User: The target is a DUF2272 domain-containing protein from Hyphomicrobiales: MKANIFAARVVLALALSHSPLAAEPAYDMGILRAMVNDLDHHDPYMRLNGAVAACLAGEGDQYLTTSWFEDHGWKPRVDADMGIVEMRKPGADNMFAWVAEDGSSCRVWSEEIGTAAVKTLLKDLMLAARIRAEKSTGENGCSGLTLVAGNVGYSVEITSSGNDPVCNAADNSAVHFIRAEG

The starting binder is a nanobody: QVKLEESGGGLVQAGGSLRLSCAASERSFGVQAMAWFRQAPGAEREFVAVILRSGTRTYYADSVKGRFTISRDNAKVTVYLQMNNLKREDTAVYFCAVIVLDDNEDQIVFKLYWGQGTQVTVSS

A model of the two together, with the target as the first chain:
């Protein structure tokens, strides 16, 4: 069973059949919501899973996205010049998230988790939450995906951290979710 | 094709416990995740718990967290759900599910296989 022409197909390469949306979202959202609780985890890998889940559970809405982080003790800092809200958990400075004020993107940075581990993490999350993806190449020429979570389409890319990203790093990473609307 | 054999359902008093089991056929599959869902009369099927292949990553619906424990035996390709402190609201048909990754050059997709379900009825 598939939604007729995925609602995000107009803006994404993914195909969705038409379906009664009220009957479909429960699986993805329930599991993603459970994974958001990892934002409290002491293990950085699990905490990163929580942050990725929060990006996806935010459904492209800045306030919902930041509320997931805030409910788990992460603190916001608004940067109006960049148009983002930066989310950081006190005492865990090697990881943070940037949530665009207009809901257009959510990016999670780690200064201790490498790109290969993030690729595995994202695949495991997608499997558990039943999220399909098409493989792609992101803006930086690195491994990417296009996917739909709930009713929101995303382009996703995994890179090293920092301002001059490369595609592979052993101990740092960034995962960038860009909402695929025009 | 993955075939699933569920057991362990039944009638139990509120506050009691049940243990559900679901064995998956081991045919030619790397089973990546196993899960339990439930469906109460007149309701949509809802997520209960999921366990990934490593056995250390588990996730629960808020309504059952702290009362239910999911576990798996990889050698037997069997998933369990230990259900403690059962409430009337837990009354449902419980479905085992197996999620098999279909990862190729162009896509990351999955195949989902369902058991027939086992009835759990919690009486007062």

Where do they meet?

Model: The binder's CDR2 lies against target helices around M35, D38 and N49. CDR3 covers the target's helical K123 and L127, the R130–R132 loop and the A133–K135 strand. Numbering is sequential along each chain, not by an antibody scheme. All structures and binding changes here are computed, and none is confirmed by measurement.

User: Would R57W, Y59T and D103T together be a gain or a loss for binding?

Model: A large predicted loss. In the starting binder, R57 forms a salt bridge with target D124, Y59 hydrogen-bonds to target D38 and N49, and D103 pairs with target K123 and K135. The variant cannot be placed reliably, so losing these polar links is only a plausible cause.

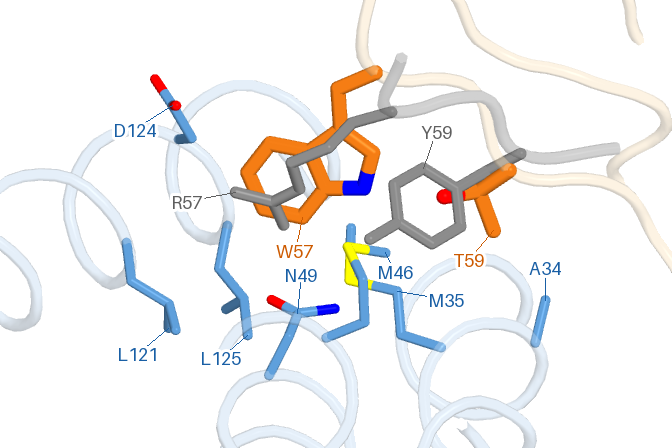
R57W and Y59T near target M35, N49 and D124, with old side chains gray, new ones orange and target residues blue. Only one of the repeated predictions is pictured each time, with dashes for its possible hydrogen bonds; the text counts only contacts that most of the models share.

User: Suppose L101F and L112I were present. Would this be a poorer binder?

Model: No, a better one by prediction, and it becomes the running best. Binder position 101 still rests against target K123 and L127, and 112 against target R130. Binder F37 loses its contact with target Y27, and binder D103 its bridge to target K135, so the contacts don't explain the gain.

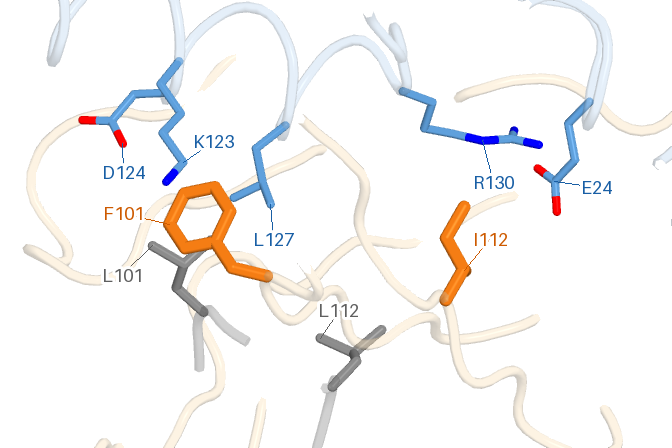
L101F and L112I beside target K123, L127 and R130.

User: Do Q32F and Q107Y improve affinity?

Model: No, predicted affinity is about steady, and the running best stays. In CDR1, F32 extends its reach from target L127 to D124 and A128. In CDR3, Y107 touches target E134 but lacks the glutamine's hydrogen bond. These changes may offset each other.

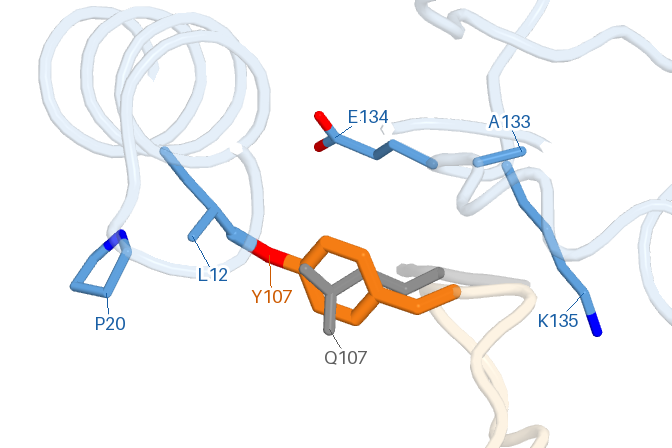
Q107Y beside target A133, E134 and K135.

User: Suppose L52Q and F110D were introduced. What would happen to binding?

Model: It is predicted to weaken greatly. Binder F110 lies against target R130, I131 and R132; aspartate forms salt bridges with the arginines but loses I131. Binder Q52 swaps a glancing contact for a hydrogen bond to the backbone of target D124. Charge pairing may be a poor substitute for a ring's broad surface, though either mutation could be responsible.

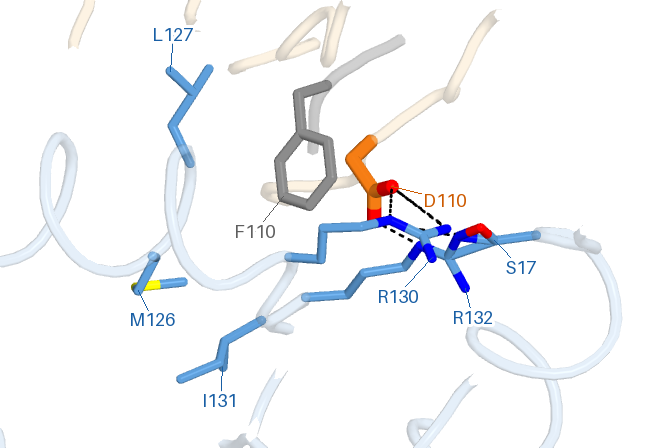
F110D beside target R130, I131 and R132.

User: Is the combination of S28N, F101D and Q107Y deleterious to binding?

Model: No, it is predicted to be advantageous, and all three mutations join the running best. Binder D101 keeps contact with target L127 and adds a salt bridge to K123, suggesting that an acid suits this spot beside a lysine. Binder Y107 again touches target E134 without the hydrogen bond, and position 28 has no lasting contact before or after. No mutation can be credited alone.

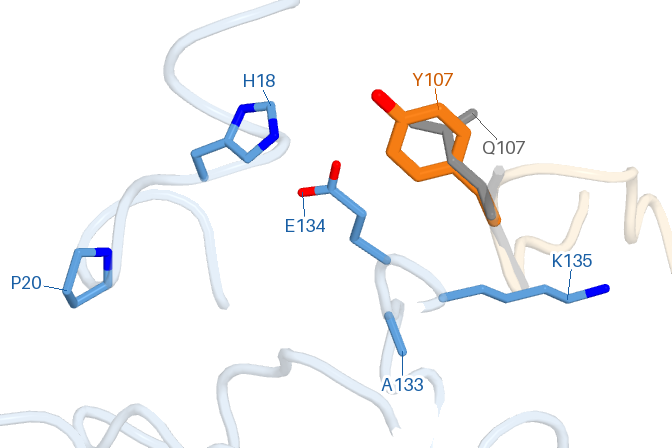
Q107Y with target H18, P20 and E134.

User: Do Y107E and F110W make this a weaker binder?

Model: No, modelled binding is essentially unchanged, and neither is kept. Binder W110 preserves the ring contacts with target L127, R130 and R132 and adds a hydrogen bond to the R130 backbone. Binder E107 puts a negative charge near target E134, which may cancel any benefit.

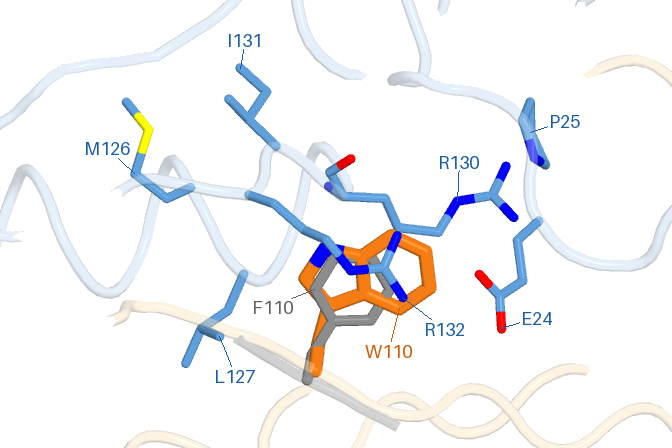
F110W beside target L127, R130 and R132.

User: Would D101T, Y107N and I108L be a gain or a loss?

Model: A large computed loss. Binder T101 cannot form the salt bridge to target K123. Binder L108 keeps its backbone bond to target A133 but loses the isoleucine's contacts with K135 and L145, while binder N107 still meets target E134. Both the lost charge and the altered branching could matter.

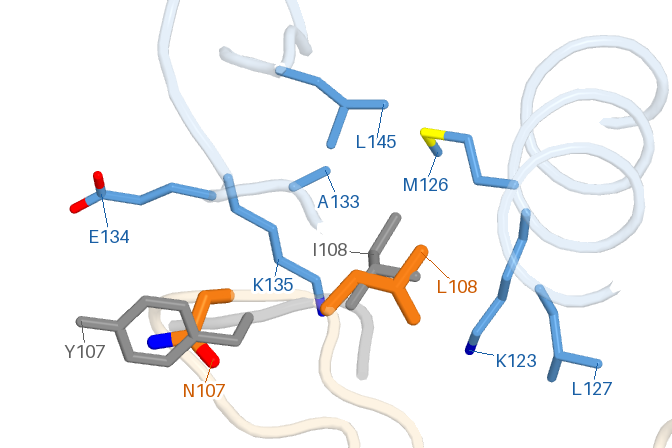
I108L and Y107N among target M126, E134, K135 and L145.

User: Suppose L52A, Y59S and E105M were present. Would the binder be poorer?

Model: Yes, far poorer in the prediction. Binder L52 and E105 only graze the target, whereas Y59 nestles against target A34, M35 and D38. Removing that ring is the natural suspect, but no reliable structure of the variant complex is available to support this.

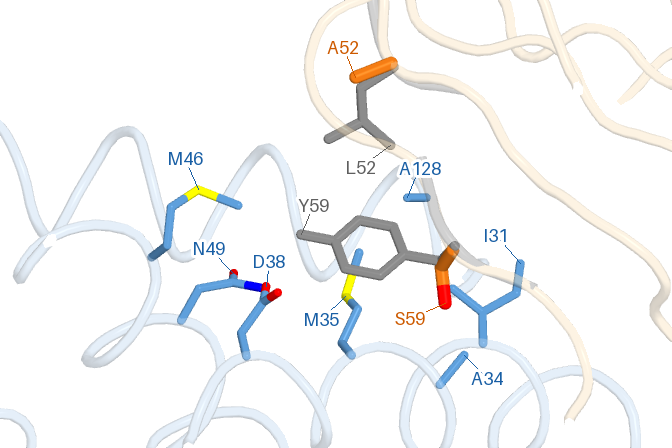
Y59S and L52A laid onto the earlier design's pose, near target M35, D38 and A128.

User: Do Y59S, D106T and Y107L improve affinity?

Model: No, predicted affinity drops sharply. Binder S59 only brushes target M35 and D38, and the hydrogen bonds to D38 and N49 disappear. Binder T106 retains the backbone bond to target K135, and L107 the contact with target E134. This points toward position 59, although binder D103 and F110 also lose contacts.

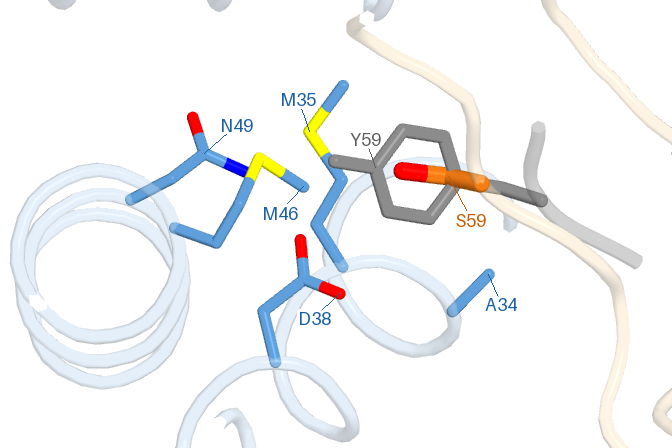
Y59S facing target A34, M35, D38 and N49.

User: What would happen to binding with Q32A and E105P?

Model: It is expected to improve, and this variant becomes the running best. Binder A32 touches target L127 as the glutamine does, and position 105 still only skims target K135. Elsewhere, binder L52, I99 and I108 gain contacts with target A128, R130 and L127 respectively, while some contacts with target K123 and K135 go. Proline may steady CDR3, but that is an inference.

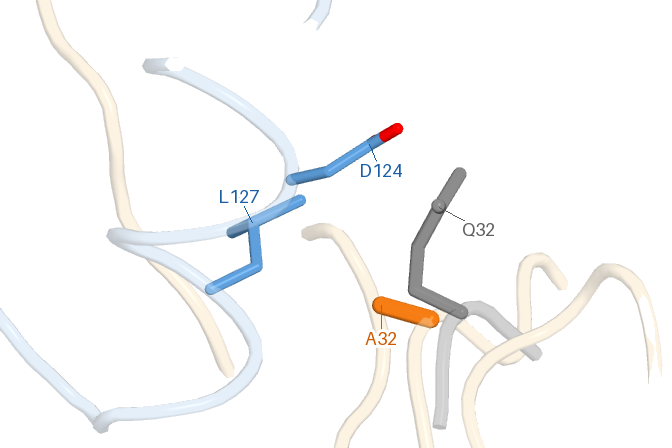
Q32A beside target D124 and L127.

User: Are K111E and I112E deleterious?

Model: No, they are predicted to be about neutral, and are not carried forward. Binder E112 replaces nonpolar contact with target R130 by a salt bridge, while position 111 has no persistent partner either way. The new charge pair may only repay the cost of shedding water.

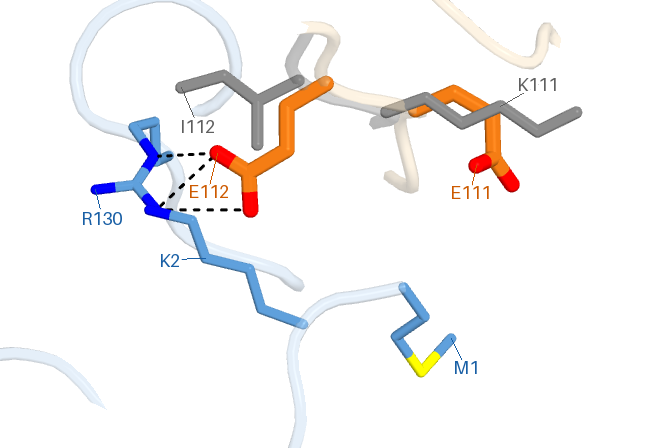
I112E and K111E with target M1, K2 and R130.

User: Do T58K and D106R make the binder weaker?

Model: No, computed binding is much the same, so the running best stands. Binder position 58 makes no stable contact with either side chain. Binder R106 adds a salt bridge to target E134 and keeps the bond to K135. That bond joins backbones, which may explain why a charge reversal is tolerated.

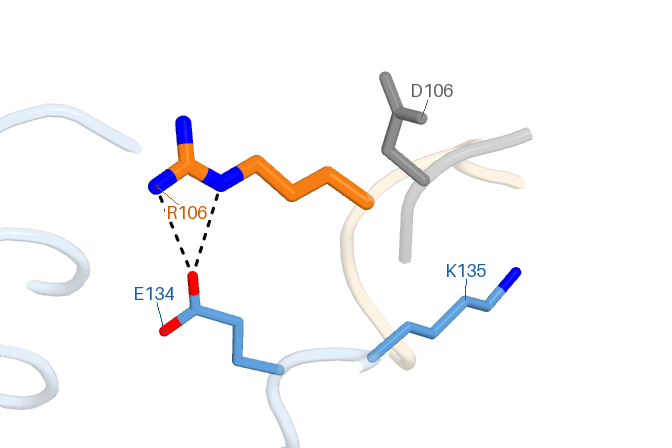
D106R beside target E134 and K135.

User: Would Y59L and F110Y be a gain or a loss?

Model: A predicted loss. Binder L59 still covers target A34 and M35 but has no hydroxyl to bond with D38 and N49. Binder Y110 gains hydrogen bonds to target R132 and the R130 backbone, yet loses L127 and I131. Either trade could account for the decline.

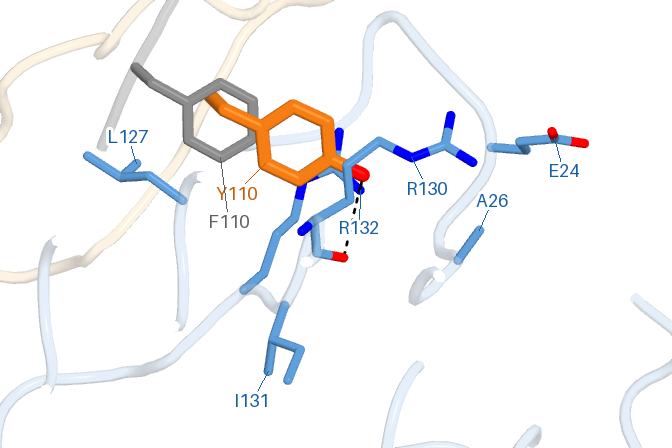
F110Y near target L127, R130, I131 and R132.

User: Suppose Y59R, V109R and F110A were present. Would this be a poorer binder?

Model: Yes, a much poorer one as modelled. Binder R59 pairs with target D38 but loses the bond to N49. Binder R109 brings a positive charge next to target R132, and binder A110 keeps only target L127, giving up the R130–R132 loop. All three may contribute.

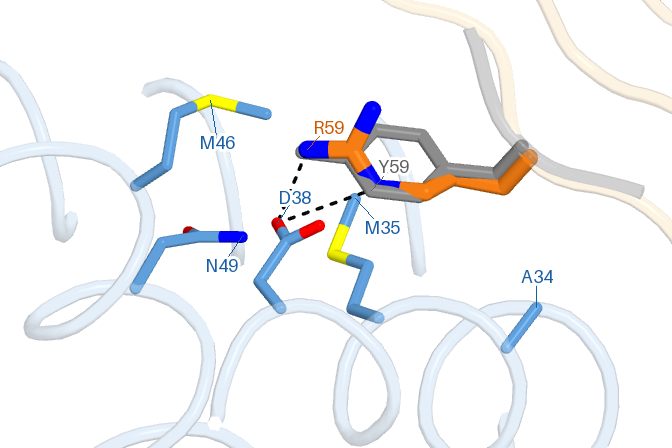
Y59R facing target M35, D38 and N49.

User: Do Y107H and I112Y improve affinity?

Model: No, predicted affinity drops. Binder H107 keeps target E134 but loses the contact that tyrosine makes with target H18 in the running best. Binder Y112 stays against target R130 and adds a hydrogen bond to it. Backbone hydrogen bonds also appear elsewhere, so the contacts explain this decline poorly.

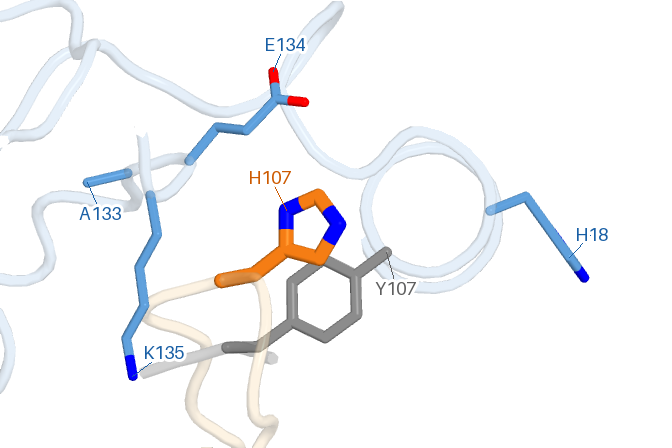
Y107H near target H18 and E134.

User: Which design is best overall?

Model: The one carrying S28N, Q32A, L101D, E105P, Q107Y and L112I, which is predicted to bind far better than the start, with a confidently modelled interface: QVKLEESGGGLVQAGGSLRLSCAASERNFGVAAMAWFRQAPGAEREFVAVILRSGTRTYYADSVKGRFTISRDNAKVTVYLQMNNLKREDTAVYFCAVIVDDDNPDYIVFKIYWGQGTQVTVSS

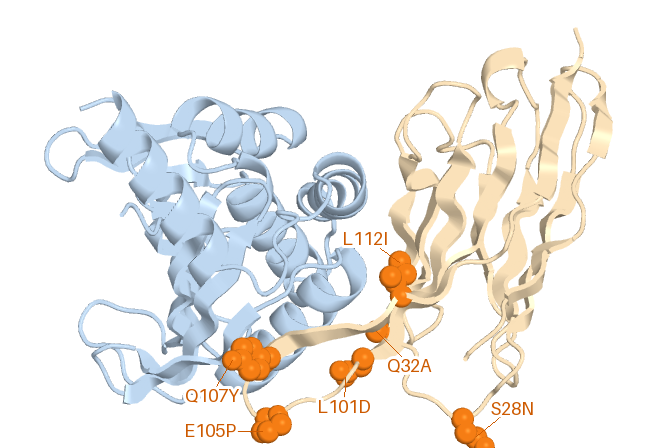
The final complex, with the target pale blue, the binder pale orange and side chains that differ from the start as orange spheres.

User: What does this target want from a binder?

Model: The mutations come in groups, so preferences at single positions are inferred. In CDR2, the predictions favor Y59, whose ring covers target A34 and M35 while its hydroxyl reaches D38 and N49. Every variant replacing it fares worse.

In CDR3, they favor an aromatic ring at 110 against the target's R130–R132 loop, with phenylalanine retained and tryptophan apparently tolerated. They also favor I108 reaching target M126 and L145, and aspartates at 101 and 103 near target K123. The backbones of binder 106 and 108 pair with the target strand at K135 and A133. Binder A32, P105 and Y107 belong to improved variants, though their separate contributions are unknown.

The predictions disfavor small or acidic residues at binder 110, and suggest caution about placing like charges beside target R132 or E134. They also argue against giving up close nonpolar contact to gain a salt bridge or hydrogen bond, a trade that brings no predicted improvement at binder 110 or 112.